# Nanobody design review: an actinomycete phosphopantetheine-binding protein

Target, a phosphopantetheine-binding protein from Actinomycetes (possibly one domain of it): MSTAQATTTHDEIVATVTGIVAQELGVPAESLAPDADLRSVEGADSVKVLRMIAKVEREYDVELEDEQVFAVNSIDGVATVVLDTLAQDAA

Starting nanobody: QVQLQESGGGLVQPGGSLRLSCAASGFTFSDHNMSWVRQAPGEGREWVSVILARNGFTYYVDSVKGRFTIARDNVKNTLYLLMDSLKSDDTAVYYCAKVRSRDRRGEGPYWGQGTQVTVSS

Co-folded model of the target and the binder:
């Protein structure tokens, strides 16, 4: 879990995305390494991945392009795309 | 039409504090994500902070985390940036921004004319 002021914004997003993935896949959040391949997590399938992405998009009010989503395989990757999209939309 | 009016900038010494305000009109303020963006002389715009309409969550560029606080007042249609522990690197024009809408119109981003913040001894 991310802690307050010592934590980067990327770390905060990683923590939130980890929670969404854990909930969708029915696994403990602590079992998810941010750099692990999401396709290798127990219970993952394409429908659940699409739902995870939709929840992430709703959480941050961003729209992730299919190419961006397809190119990332990890929680870290999703968090990076989310942060970049937030910054791009904000400016 | 969207109107954003920043105020509260000024000259402060390093370590000082400022509170920026942004009066918003011409849109349903509470429905929109809002941000602060800054631009130092001769540089591009840098995203500083965003506050989400959906859940009130806030995010910051790492260089200001722990020093700046974004806040909104949906009753007064006003966005704030509370800046503490200011550094010379924070010198910039600060713009309030209505974050780009995701709806079919795709409108934005919109920003005001900016307010100058100068951190100098």
């Amino acid at each position: 879990m991310s802690t307050a002021q010592a934590t980067t914004t990327h770390d905060e997003i990683v923590a939130t995305v980890t929670g969404i993935v854990a909930q969708e896949l029915g696994v403990p959040a602590e079992s998810l390494a941010p750099d692990a391949d999401l396709r290798s997590v127990e219970g993952a399938d394409s429908v659940k991945v699409l739902r995870m992405i939709a929840k992430v998009e709703r959480e941050y009010d961003v729209e992730l392009e299919d190419e961006q989503v397809f190119a990332v395989n990890s929680i870290d990757g999703v968090a990076t795309v989310v942060l970049d999209t937030l910054a791009q939309d904000a400016a | 039409q969207v109107q954003l009016q920043e105020s509260g900038g000024g000259l402060v010494q390093p370590g000082g504090s400022l509170r920026l305000s942004c009066a918003a009109s011409g849109f349903t303020f509470s429905d929109h994500n809002m941000s602060w963006v800054r631009q130092a002389p001769g540089e591009g715009r840098e995203w500083v902070s965003v506050i989400l309409a959906r859940n009130g969550f806030t995010y910051y560029v790492d260089s200001v985390k722990g020093r700046f606080t974004i806040a909104r007042d949906n009753v007064k249609n006003t966005l704030y940036l509370l800046m503490d522990s200011l550094k010379s690197d924070d010198t910039a024009v600060y713009y309030c921004a209505k974050v780009r809408s995701r709806d079919r119109r795709g409108e934005g981003p919109y920003w005001g004319q900016g307010t100058q913040v100068t951190v100098s001894s």

The site combined the target's acidic E59–E63 stretch, its N-terminal T7–E12 segment and its C-terminal L83–A91 segment. Initially, CDR2 lay over target Y60, CDR3 met the C-terminal end, and framework residues reached both terminal segments.

All structures and binding outcomes here were computed, not measured. Numbering is sequential along each chain and follows no antibody scheme. Each variant was made from the best design so far, called the reference, and all substitutions were in the binder.

## 1. N33S+F57L+V99I

N33 hydrogen-bonded to target D61, F57 grazed target E59, and V99 rested against target D89 and A90. The model said these substitutions weakened the interface, so the starting design stayed. No reliable pose emerged to show which was responsible.

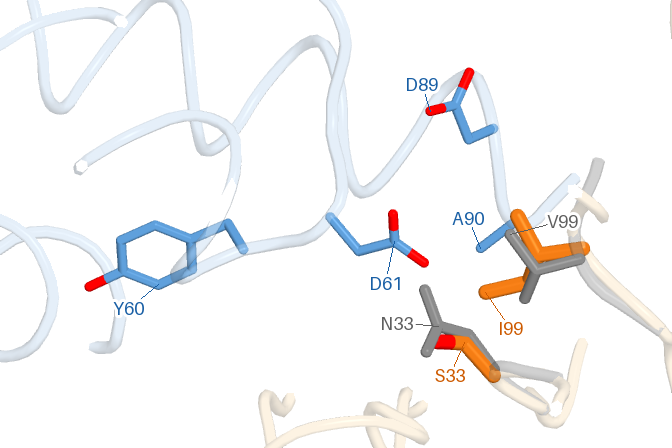
N33S and V99I overlaid on the reference pose near target Y60, D61, D89 and A90, with old side chains gray, new ones orange and target residues blue. Here and below, any dashes link polar atoms that lie close in one sampled model; the text follows the consensus of the predictions, so the two can differ.

## 2. R100K+R102K+D103E

R100 shared a backbone hydrogen bond with target D89, R102 touched target E63, and D103 had no steady partner. Under these substitutions, predicted affinity rose, and the variant became the reference.

Both lysines formed salt bridges with target D89, and K102 also engaged target D61, V62 and E63. E103 remained unpaired. The charge pairing may have helped, though no substitution was isolated.

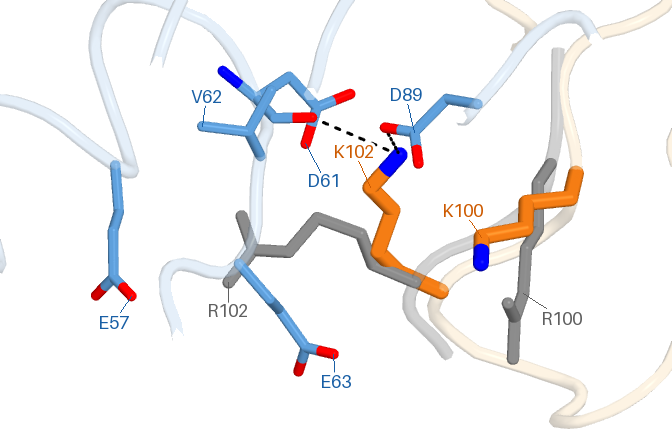
R102K and R100K beside target D61, V62, E63 and D89.

## 3. N55V+Y59F+K102N

N55 brushed target E59, Y59 lay against target T9, Y60 and L86, and K102 linked the target's D61–E63 loop to D89. Per the model, the combination impaired recognition and was dropped.

V55 had no steady contact, F59 lost target L86, and N102 only skimmed the loop. Both salt bridges to target D89 disappeared, plausibly contributing.

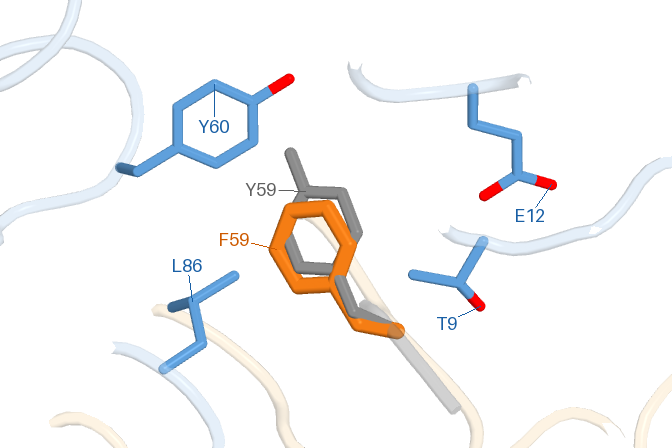
Y59F among target T9, E12, Y60 and L86.

## 4. V50W+N55L+V99Y

V50 and N55 lightly touched target L86 and E59, respectively, while V99 met target D89. With these substitutions in place, the binder was predicted to fall far below the reference. Its pose was uncertain, but two large aromatic rings may have crowded the target's C-terminal helix.

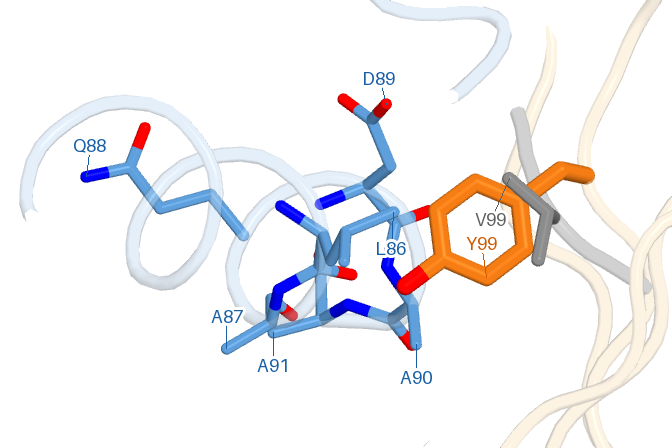
V99Y overlaid on the reference pose beside target L86–A91.

## 5. N33K+P109F

N33 hydrogen-bonded to target D61, and P109 sat against target A90 and A91. This variant was predicted to bind far less tightly than the reference. Although lysine might seem suited to a nearby aspartate, there was no dependable pose to show such pairing or explain the loss.

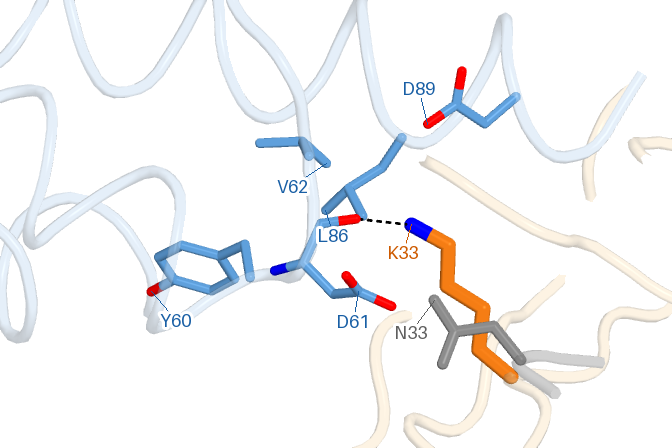
N33K near target Y60, D61 and V62.

## 6. R54D+A97T+P109L

R54 hydrogen-bonded to the backbone of target R58 despite their like charges. A97 grazed target A90, and P109 contacted target A90 and A91. The set hurt modelled binding badly and left the pose unresolved. Any benefit from removing the charge repulsion was apparently outweighed.

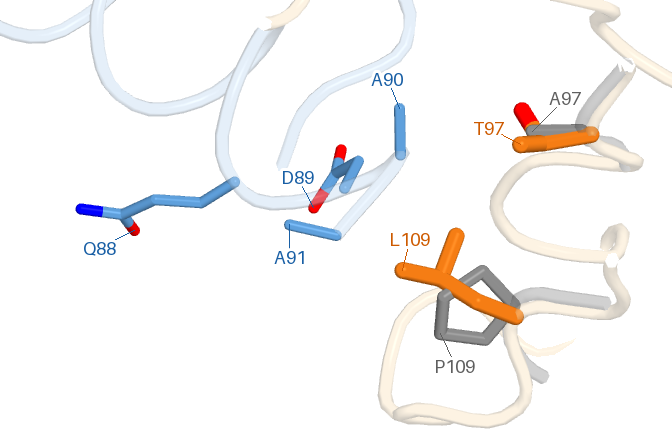
P109L and A97T overlaid on the reference pose near target Q88–A91.

## 7. S35L

S35, in CDR1, made marginal contact with target A90. The model said S35L greatly weakened the interface. The binder could not be placed reliably, and the likeliest explanation was too little room for leucine beside the target's C-terminal end.

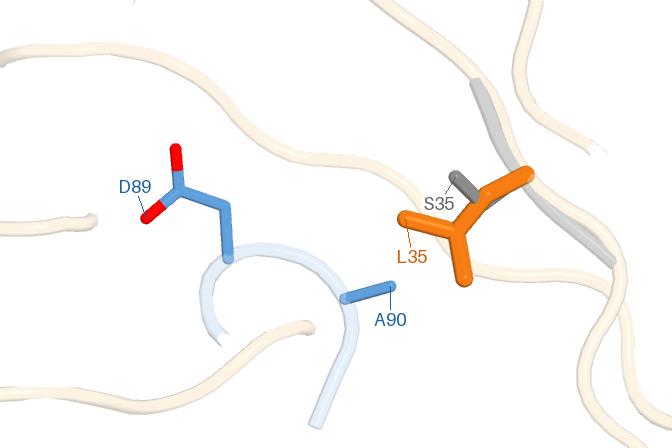
S35L overlaid on the reference pose near target D89 and A90.

## 8. F57K+K102R

F57 only brushed target E59, while K102 contacted target D61–E63 and paired with target D89. Under F57K+K102R, predicted affinity rose sharply, making this the reference.

K57 formed a salt bridge with target E59, which also gained contacts from binder R54 and N55. The restored R102 lay against target D61 and V62, and both bridges to target D89 were lost. Better engagement of target E59 plausibly drove the gain, though the substitutions were not separated.

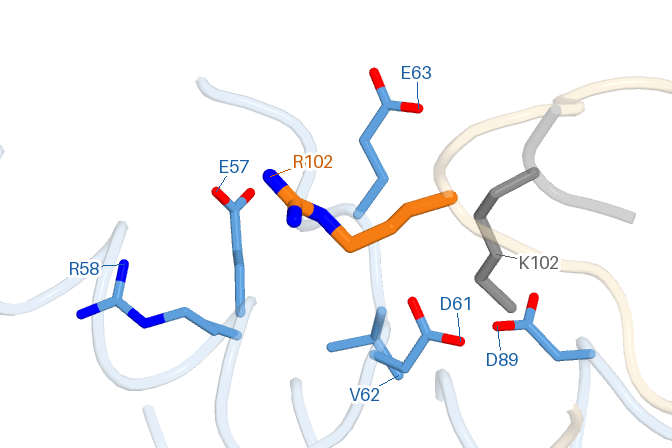
K102R beside target E57, D61, V62, E63 and D89.

## 9. L52F+N55D+Y59I

In CDR2, L52 leaned on target Y60 and N55 hydrogen-bonded to target E59. Y59 contacted target T9, I13 and Y60, hydrogen-bonding to the last. Per the model, the substitutions severely impaired recognition. No trustworthy pose remained, but disturbed packing around target Y60 and an acid facing target E59 were both possible causes.

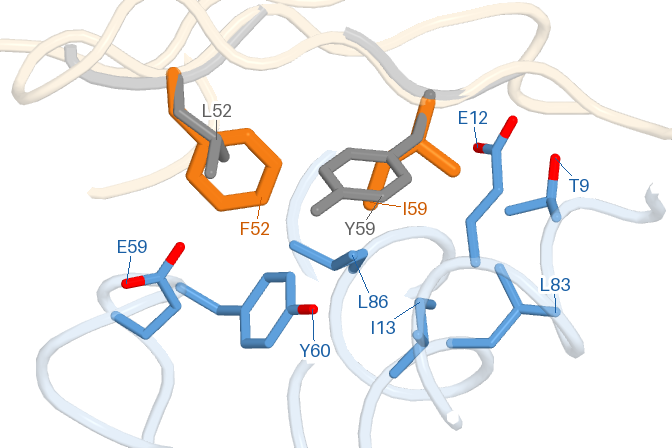
Y59I and L52F overlaid on the reference pose near target T9, I13, E59 and Y60.

## 10. N33I+A97E

N33 now hydrogen-bonded to the backbone of target Y60, and A97 lay just within reach of target A90. With N33I+A97E in place, computed binding fell far short of the reference, without a clear pose. Isoleucine's side chain cannot hydrogen-bond, and glutamate may have put charge into a tight space.

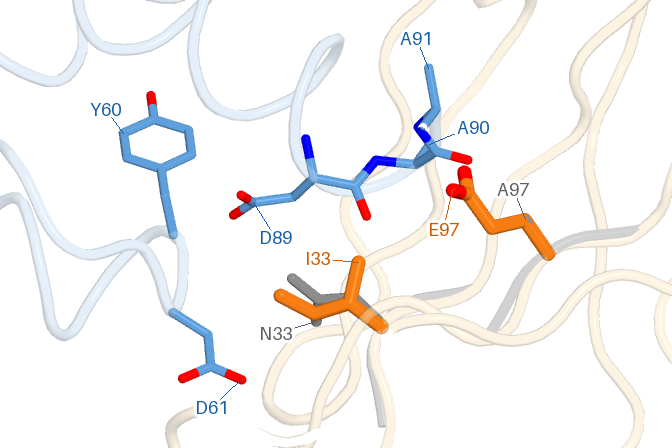
N33I and A97E overlaid on the reference pose near target Y60, D61 and A90.

## 11. R54Y+K100N+S101K

R54 lay along target R58 and E59, K100 held target D89 through packing and a backbone hydrogen bond, and S101 grazed target D61. The variant was predicted to bind much less tightly than the reference.

K101 gained a salt bridge to target D61, but N100 nearly let go of target D89. Y54 kept only target R58, and binder N55 lost its bond to target E59. These losses probably outweighed the new bridge.

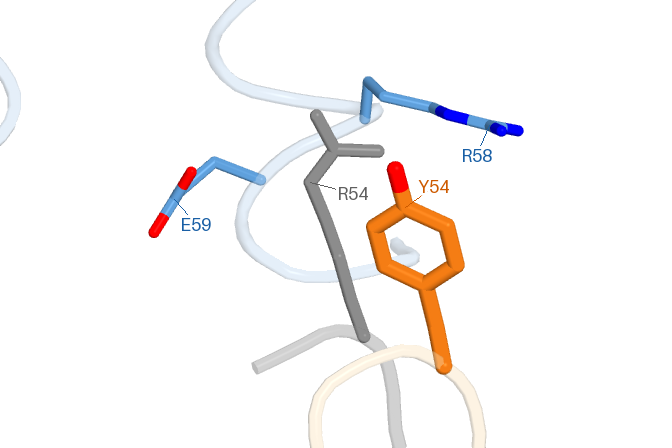
R54Y beside target R58 and E59.

## 12. K100R

K100 lay against target D89, their backbones hydrogen-bonded. Restoring arginine hurt modelled binding badly, so lysine stayed. With no reliable pose, the contacts could not explain so large an effect from a conservative substitution.

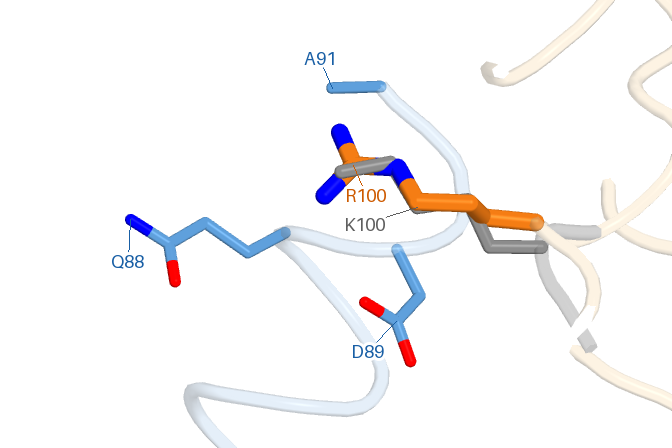
K100R near target Q88, D89 and A91.

## 13. V99P

V99, in CDR3, rested on target D89 and A90. The model said V99P strengthened the interface, and it was carried forward.

Proline kept both contacts, while the backbones of binder R102 and E103 gained hydrogen bonds to target D61. Because proline restricts backbone rotation, it may have held CDR3 in a shape suited to that residue.

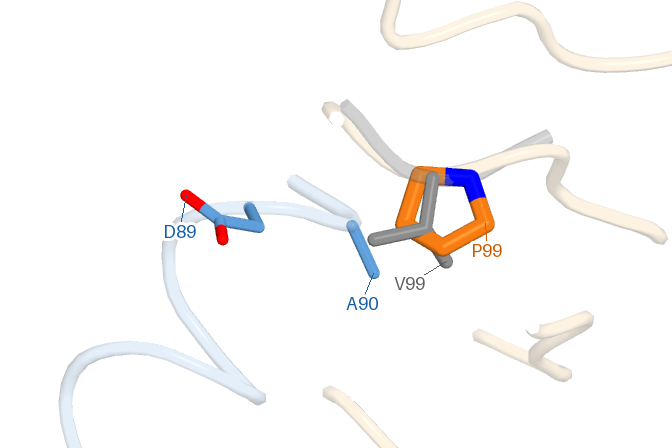
V99P beside target D89 and A90.

## 14. T58A+P109Y

T58 skimmed target E12, and P109 sat against target A90. Under T58A+P109Y, predicted affinity dropped steeply.

The pose shifted: Y109 met target L50, A58 had no steady partner, and binder Y59 lost its hydrogen bond to target Y60. The bulky tyrosine may have forced the rearrangement.

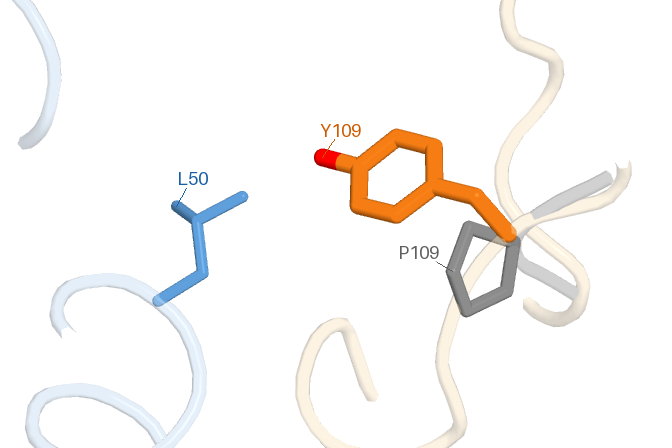
P109Y near target L50, with the old binder overlaid on the new pose.

## 15. K57S

K57 formed a salt bridge with target E59. Per the model, K57S left recognition about intact, and the reference stayed.

S57 made no steady contact, but binder R105 gained a bridge to target E63. Either that compensated, or the K57 bridge mattered less than variant 8 suggested.

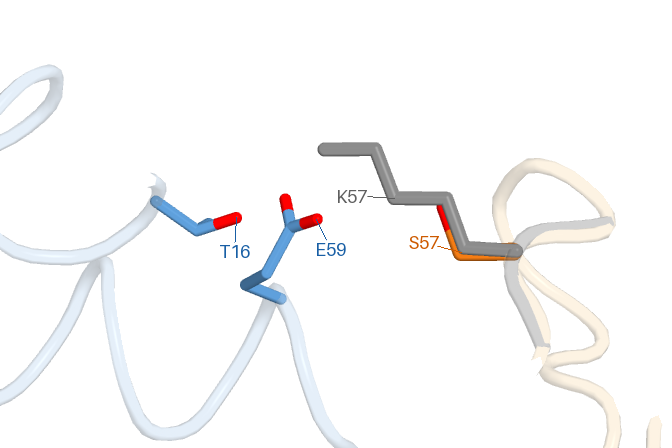
K57S near target T16 and E59.

## 16. L52S+R54D

L52 contacted target Y60, and R54 lay along target R58 and E59. With L52S+R54D in place, the binder was predicted to underperform the reference by a wide margin. The pose was unresolved, but serine may have sacrificed hydrophobic packing while aspartate repelled target E59.

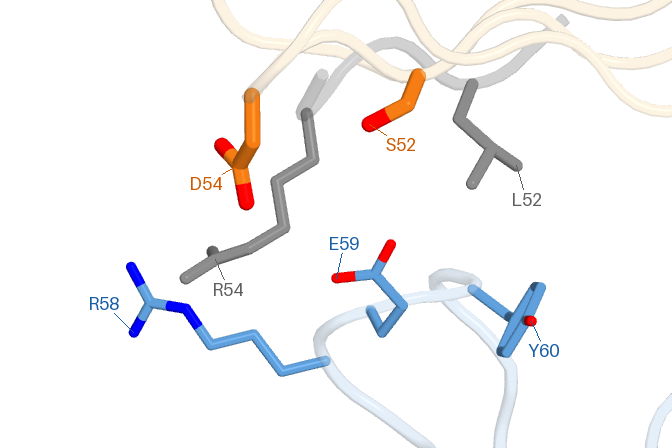
R54D and L52S near target R58, E59 and Y60.

## 17. K100R

K100, now following P99, still held target D89 by packing and a backbone hydrogen bond. This variant was predicted to bind about as tightly as the reference, which was retained.

R100 kept those contacts and added a salt bridge to target D89, while binder R102 lost one to target E57. The contrast with variant 12 suggested that P99 helped the loop tolerate arginine.

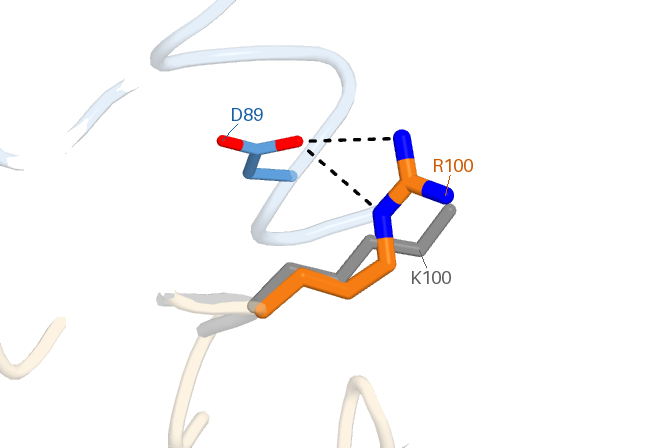
K100R beside target D89.

## 18. S35F+K100T

S35 lightly touched target A90, and K100 engaged target D89. The pair sharply reduced modelled binding and gave no dependable pose. Crowding at position 35 would fit variant 7, although threonine may also have contributed.

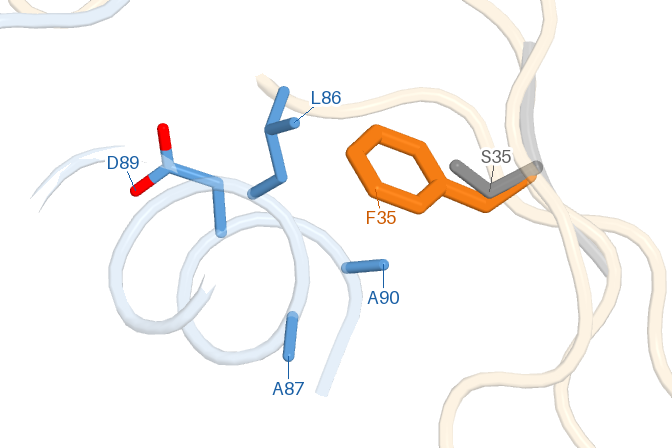
S35F overlaid on the reference pose near target L86, A87, D89 and A90.

## 19. R54L+K100R+R102F

R54 touched target R58 and E59, and K100 held target D89. R102 contacted target D61 and V62 and formed a salt bridge with target E57. The model said interface strength stayed about the same, so the reference stood.

L54 still met target E59, and R100 kept its backbone bond to target D89. F102 lay against target E57, V62 and E63, retaining a backbone hydrogen bond to target D61. Packing and backbone contacts therefore seemed more important than charge at positions 54 and 102.

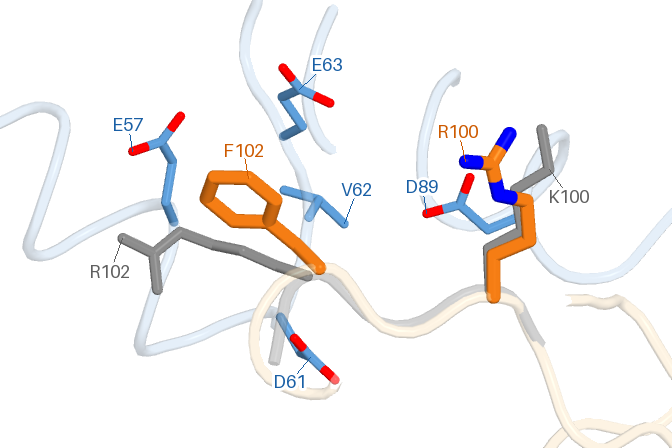
R102F and K100R beside target E57, D61, V62, E63 and D89.

## The best design and what the target favored

Variant 13 was best overall. It differed from the start by F57K+V99P+R100K+D103E and was predicted to bind far better, with a confidently modelled interface.

Final sequence: QVQLQESGGGLVQPGGSLRLSCAASGFTFSDHNMSWVRQAPGEGREWVSVILARNGKTYYVDSVKGRFTIARDNVKNTLYLLMDSLKSDDTAVYYCAKPKSRERRGEGPYWGQGTQVTVSS

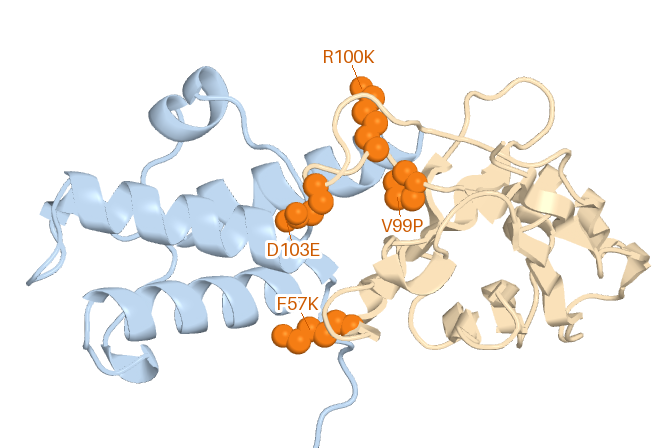
The final complex, with the target pale blue, the binder pale orange and side chains that differ from the start as orange spheres.

The predictions favored a CDR3 whose backbone hydrogen-bonded to target D89 and D61, with proline at 99 and a long basic side chain at 100. Lysine was the safer choice there, since arginine depended on context. Position 102 accommodated arginine, lysine or phenylalanine in the combinations tried.

Around target E59 and Y60, they favored hydrophobic L52, aromatic Y59 and the hydrogen-bonding amides N33 and N55, though these were only changed alongside other positions. Lysine or serine served at 57, and arginine or leucine at 54. Binder framework residues W47, Y60, D62 and K65 contacted the target's terminal segments but were never varied.

The predictions argued against bulk near the target's C-terminal end, most directly at binder position 35 and, in combinations, at 50, 97, 99 and 109. Variants placing aspartate at 54 or 55, near target E59, also fared poorly. Added salt bridges alone did not reliably improve predicted binding, and a close fit with intact backbone hydrogen bonds appeared the better guide.